# Nanobody design against a Desulfobacterales cytoplasmic protein

A protein surface that mixes charged, polar and greasy side chains poses a problem of exchange: every group a binder covers gives up its water, and the polar ones need a partner in return. Here that surface belongs to a cytoplasmic protein from Desulfobacterales, possibly a single domain of it, and the binder is a nanobody (VHH). All structures and binding outcomes below are computed predictions, and none comes from an assay.

Target sequence: MTANNDQDDIVIIPHNKLKPETLQALIEDFVGREGSDYGKVKFSFEEKMQQVRRKLRSGRAMITFDQKSQTCNIVSENDPRVKAALNPGK

Starting nanobody: QVQLAESGGGLVQPGGSLRLSCSASGGNFQLLTMGWYRQAPGKQRELVASIISLIGDITNYADSVKGRFTISRDNVEKRVYLEMNNLKPEDTAVYYCNAKRRGVDYWGQGTQVTVSS

Residues are numbered sequentially along each chain, not by an antibody scheme. Substitutions are always in the binder, and each design is built on and compared with the current lead. That is initially the starting nanobody, which has no reliably modelled position on the target.

## CDR3 and its neighbouring loops

After Thr33Pro in CDR1 and Lys100Ser in CDR3, the binder likely binds more loosely. Proline removes a hydroxyl and a backbone NH, and serine removes a positive charge, but neither version docks convincingly, so contacts cannot explain the difference.

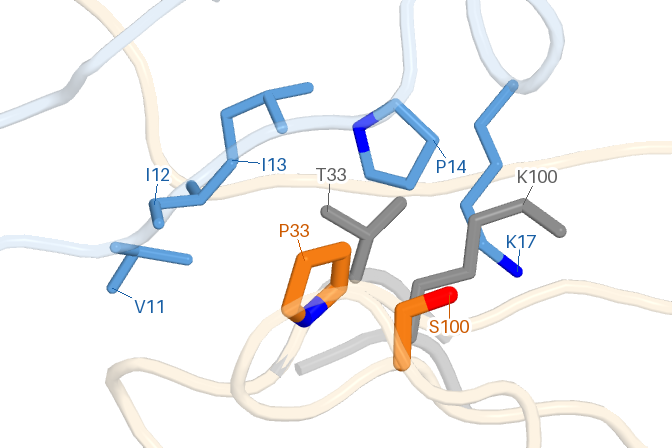
Thr33Pro and Lys100Ser near target Ile13, Pro14 and Lys17, with the old binder laid onto the new pose; old side chains are gray, new ones orange and target residues blue. The close-ups each come from a single predicted structure, whose polar contacts are dashed; only those that persist from model to model count as bonds in the text.

The Ile55Val, Arg102Leu variant is a stronger predicted binder and becomes the current lead. A defined complex appears: Val55 in CDR2 rests against target Lys17 and Leu18, while Leu102 in CDR3 lies on target Asp29 and Phe30 and hydrogen-bonds through its backbone to target Arg33. Removing a positive charge beside that arginine may help, though either substitution could be responsible.

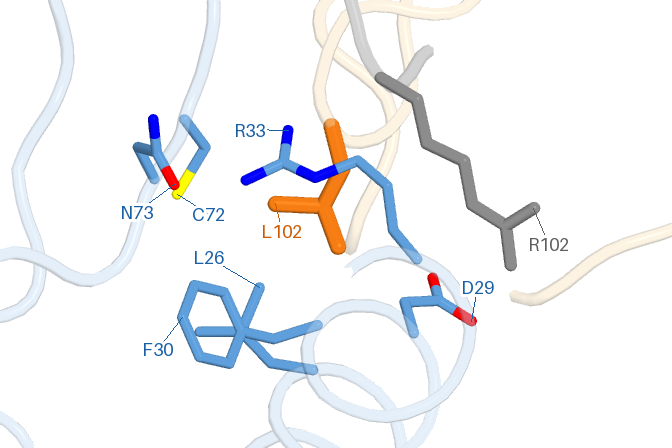
Arg102Leu near target Asp29, Phe30 and Arg33.

Ser50His with Arg101Lys is expected to weaken binding greatly. In the lead, Ser50 in CDR2 hydrogen-bonds to target Gln70, and Arg101 in CDR3 forms a salt bridge with target Asp29. The variant has no dependable placement. Histidine may crowd the serine's site, or lysine, despite keeping the charge, may lack the reach and hydrogen-bonding geometry of arginine.

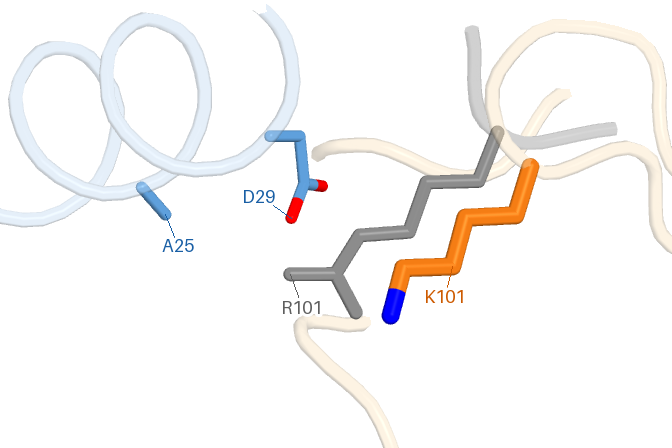
Arg101Lys near target Ala25 and Asp29.

## CDR2 and CDR1 across the strands and helices

The binder bearing Ile52Leu outperforms the current lead in prediction and replaces it. Ile52 in CDR2 touches target Phe65; leucine keeps that contact and reaches target Cys72, which binder Leu102 now meets too. The two side chains are isomers, so the gain probably comes from shape, with the branch farther from the backbone fitting this nonpolar strand surface better.

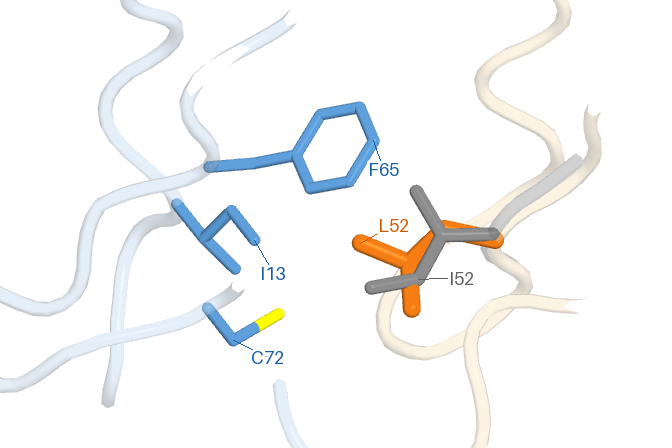
Ile52Leu near target Ile13, Phe65 and Cys72.

Carrying Gln30Leu and Val55Gly, the binder forms a stronger modelled interaction, and both substitutions are kept. Gln30 in CDR1 only grazes target Thr22, whereas Leu30 settles against Glu21 and Ala25 on the target helix. Gly55 trades valine's contacts with target Lys17 and Leu18 for a backbone-to-backbone hydrogen bond with Lys17.

The binder also shifts. Its Leu31 reaches target Asp29, and its Leu54 meets target Cys72 and pairs backbones with target Lys19. Binder Thr33 leaves target Phe65, while binder Leu47 loses its contact and Ser50 its hydrogen bond with target Gln70. Better helix coverage and backbone pairing plausibly outweigh these losses.

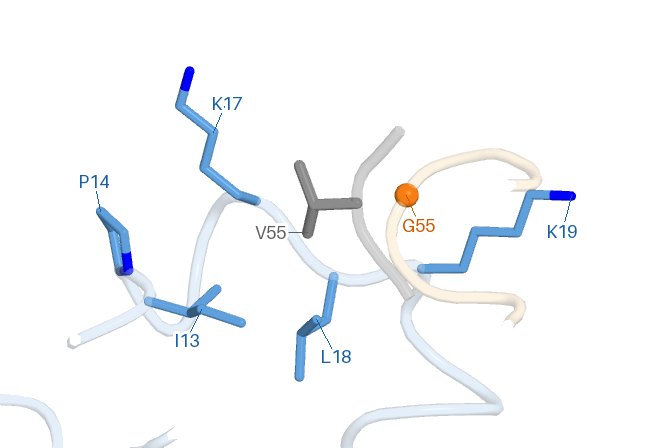
Val55Gly near target Lys17, Leu18 and Lys19.

After Asn28Tyr and Thr33Val, both in CDR1, the binder likely holds the target less tightly. Asn28 skims target Ala25, while tyrosine lies against Ala25 and Thr22 and hydrogen-bonds to the latter. Valine touches target Phe65 and Gln70 but cannot make threonine's hydrogen bond to the Gln70 backbone.

As the binder moves, its Ser50 regains the bond to Gln70, and its Leu52 and Leu54 reach target Cys72 and Ile13 respectively. However, Leu30 lets go of target Glu21 and Ala25, and Leu31 of target Asp29. The new contacts apparently do not repay those lost.

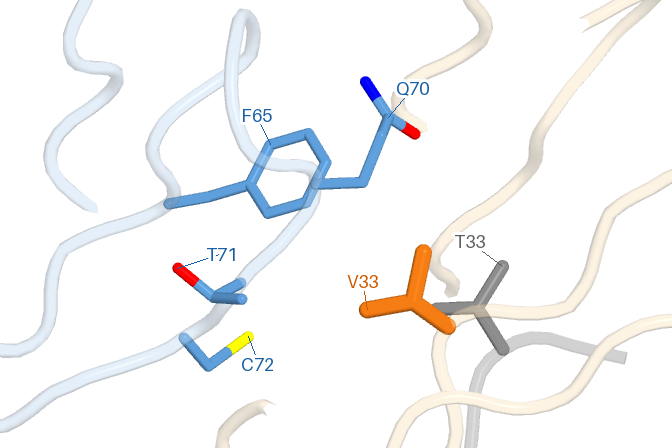
Thr33Val near target Phe65 and Gln70.

The Leu54Trp, Gly55Arg variant is a weaker predicted binder than the current lead. Trp54 retains leucine's contacts with target Leu18 and Cys72 and the backbone bond to Lys19, and adds Ile13 and Phe65. Arg55 leans on target Lys17 but loses glycine's backbone bond to it. That loss, or the neighbouring positive charges, may cancel any benefit from the larger ring.

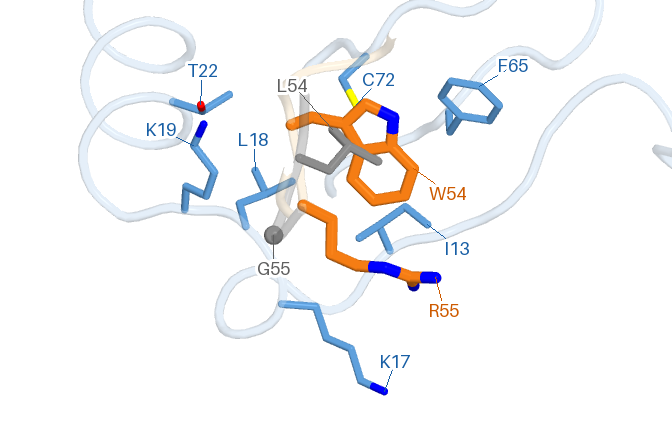
Leu54Trp and Gly55Arg near target Ile13, Lys17, Leu18, Phe65 and Cys72.

## CDR1 and CDR3 around target Asp29

Asn28Pro with Leu31Phe is expected to improve binding, and this design becomes the current lead. Position 28 stays peripheral, brushing target Asp29 instead of Ala25. Phe31 covers the same target residues as leucine: Ala25, Leu26 and Asp29. Elsewhere, binder Leu30 gains target Thr22, the backbone bond to target Thr71 passes from binder Leu102 to Gly103, and Arg101 loses a hydrogen bond to the target Cys72 backbone. The ring may fill its space better, or proline may stiffen the loop; the contacts do not settle which.

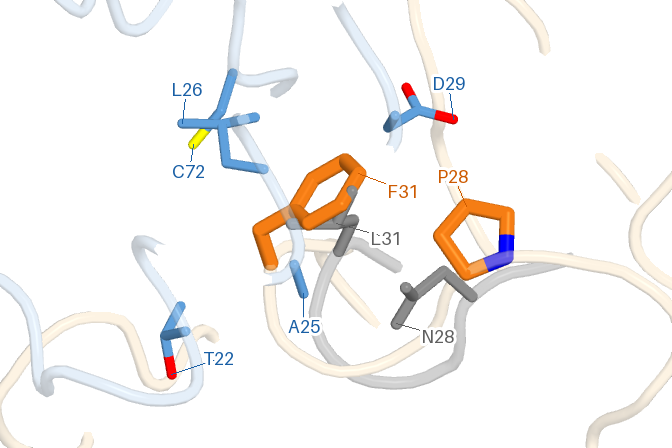
Leu31Phe and Asn28Pro near target Ala25, Leu26 and Asp29.

The binder bearing Arg101Gln and Gly103Ser falls far short of the current lead in prediction. In the lead, Arg101 pairs with target Asp29, despite lying near the like-charged Arg33, and Gly103 bonds to target Thr71. The variant cannot be placed with confidence. Neutral glutamine cannot form the salt bridge, and serine may restrict the backbone at position 103.

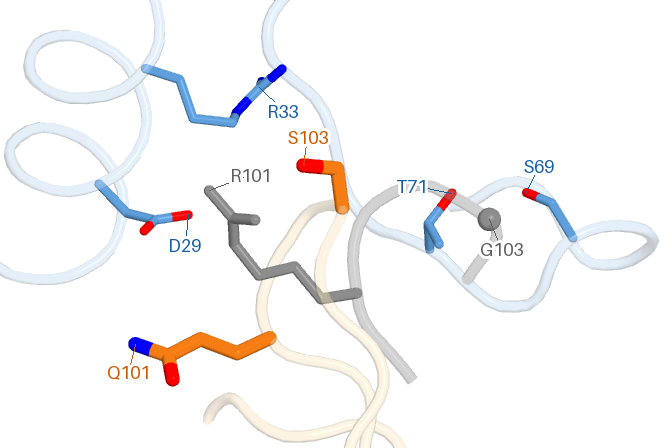
Arg101Gln and Gly103Ser near target Asp29, Arg33 and Thr71.

Carrying Lys100Ala and Leu102Asp, the binder makes a far weaker predicted interaction. The lead's Lys100 lies along target Gln70, and its Leu102 against target Arg33 and Asn73; the variant finds no settled position. Aspartate might seem a natural partner for Arg33, but it is costly to strip of water and removes nonpolar surface, as does shortening lysine to alanine.

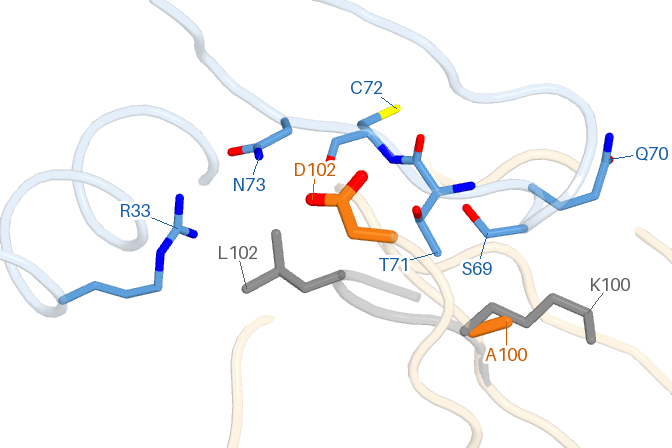
Lys100Ala and Leu102Asp near target Arg33, Gln70 and Asn73, with the variant laid onto the earlier design's pose.

After Pro28Arg alone, the binder likely binds much more loosely. Proline makes only glancing contact with target Asp29, yet with arginine the docking becomes uncertain, so the lost contact explains little. Proline may help shape CDR1, or a long, charged side chain may fit poorly here despite the nearby acid.

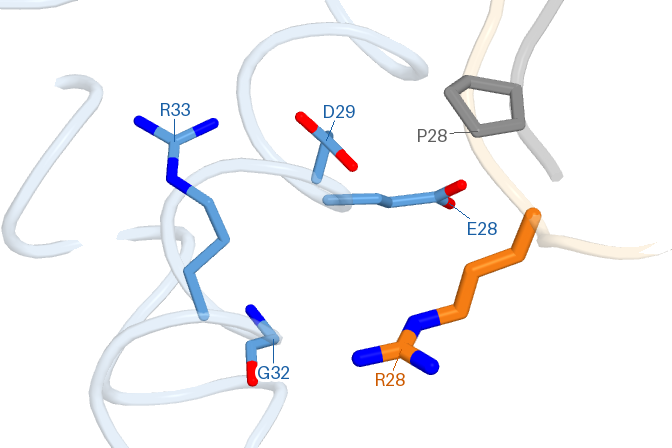
Pro28Arg near target Glu28, Asp29 and Arg33, with the variant laid onto the earlier design's pose.

The Arg101Tyr, Leu102Arg variant is predicted to be a far weaker binder than the current lead, and no trustworthy complex emerges. Tyrosine cannot replace the salt bridge to target Asp29, and Arg102 puts a positive charge where leucine meets target Arg33 and Asn73. Moving the arginine one place along does not appear to preserve its role.

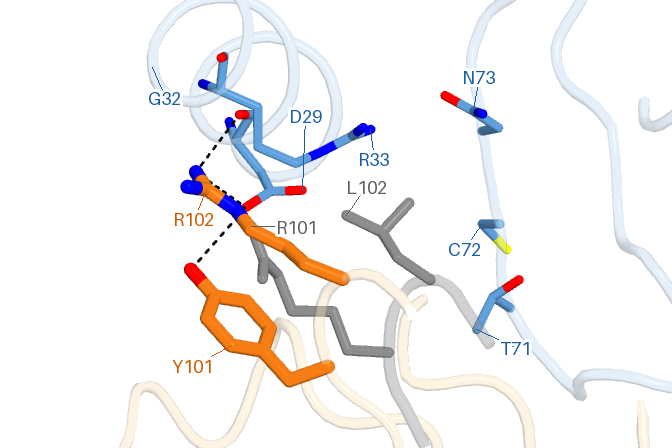
Arg101Tyr and Leu102Arg near target Asp29, Arg33 and Asn73.

## The CDR2 turn and the CDR1 contacts

Leu54Ile with Gly55Phe is expected to weaken binding sharply. The lead's Leu54 touches target Cys72 and pairs backbones with target Lys19, while Gly55 now only skirts Lys17 and Lys19. The variant's position is unresolved. Branching close to the backbone at 54, or a bulky ring at 55, could disturb the turn that presents this hydrogen bond.

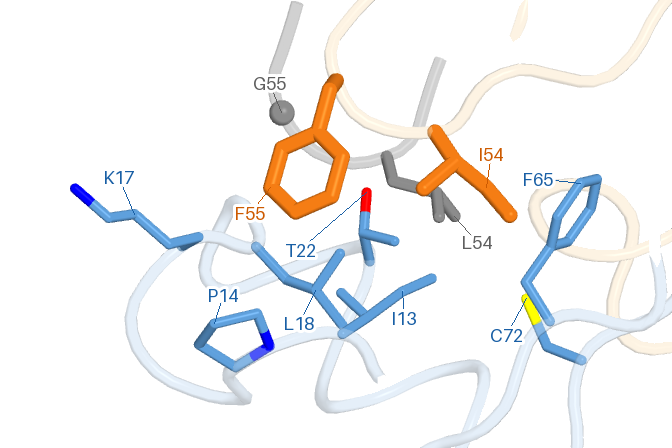
Leu54Ile and Gly55Phe near target Lys17, Leu18 and Cys72.

The binder bearing Pro28Tyr and Phe31Ser underperforms the current lead by a wide predicted margin and has no clear docking. Serine is too small and polar to replace the ring over target Ala25, Leu26 and Asp29. Losing the proline at the rim may also contribute.

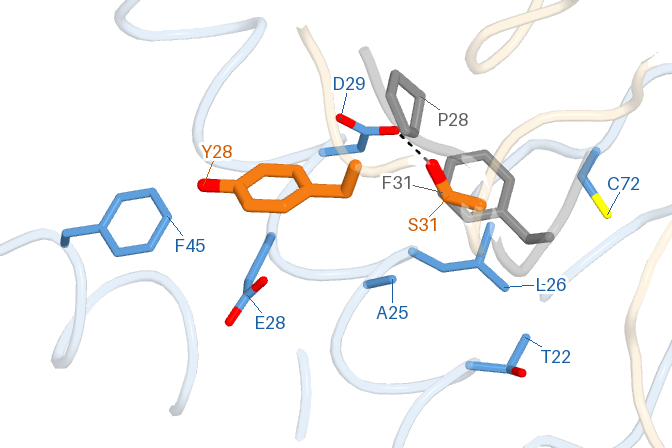
Pro28Tyr and Phe31Ser near target Ala25, Leu26 and Asp29.

Carrying Thr33Ile, the binder forms a much weaker modelled interaction. Threonine sits against target Gln70 and hydrogen-bonds to its backbone, whereas the isoleucine variant lacks a credible placement. Isoleucine is similarly branched but larger and without a hydroxyl. Together with the valine design, this suggests that the hydroxyl matters.

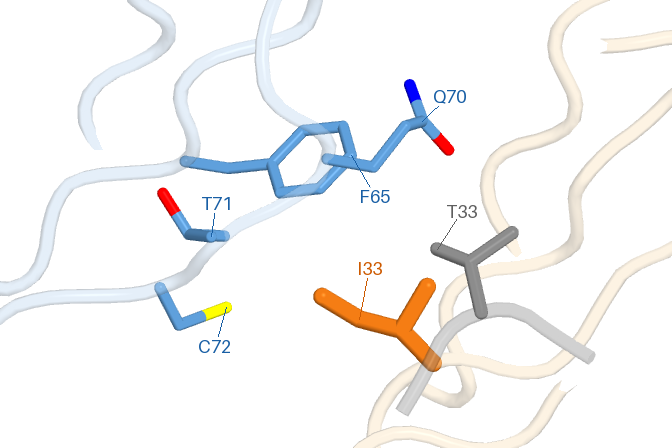
Thr33Ile near target Phe65 and Gln70.

After Phe31Trp and Gly55Asn, the binder likely binds far more loosely, and the model no longer fixes where it sits. Tryptophan may overfill phenylalanine's space on target Ala25, Leu26 and Asp29, or asparagine may crowd the turn beside target Lys17 and Lys19.

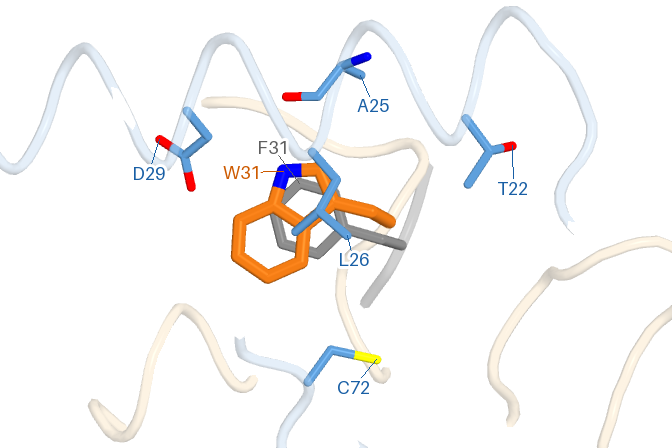
Phe31Trp near target Ala25, Leu26 and Asp29.

## The whole interface

The best design overall is the lead established by Asn28Pro and Leu31Phe, which also carries Gln30Leu, Ile52Leu, Ile55Gly and Arg102Leu. It is predicted to bind far better than the starting nanobody, through a confidently modelled interface.

Final nanobody: QVQLAESGGGLVQPGGSLRLSCSASGGPFLFLTMGWYRQAPGKQRELVASILSLGGDITNYADSVKGRFTISRDNVEKRVYLEMNNLKPEDTAVYYCNAKRLGVDYWGQGTQVTVSS

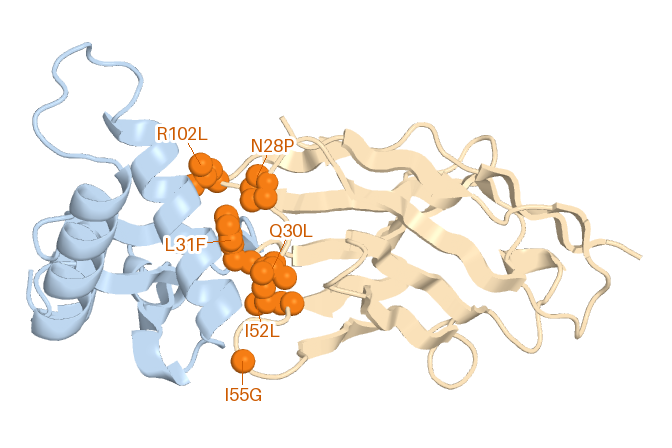
The final complex, with the target pale blue, the binder pale orange and side chains that differ from the start as orange spheres.

The predictions favor well-fitted nonpolar side chains on the binder: Leu30 and Phe31 over the target helix from Glu21 to Asp29, Leu52 on target Phe65, Leu54 on target Cys72, and Leu102 against target Arg33 and Asn73. They also favor specific polar partners: the Thr33 hydroxyl for the target Gln70 backbone, Arg101 for target Asp29, and backbone hydrogen bonds from Leu54 to target Lys19 and Gly103 to target Thr71. Binder Lys100 adds contact with Gln70, while Pro28 and Gly55 may serve mainly to shape their loops.

The predictions argue against arginine at binder position 28 and a purely nonpolar side chain at 33. With less certainty, because the substitutions come in pairs, they also disfavor replacing Arg101, placing either charge at 102, adding bulk at 55, and using serine or tryptophan at 31. On this target, extra contacts do not reliably improve predicted binding when they come at the cost of an existing hydrogen bond.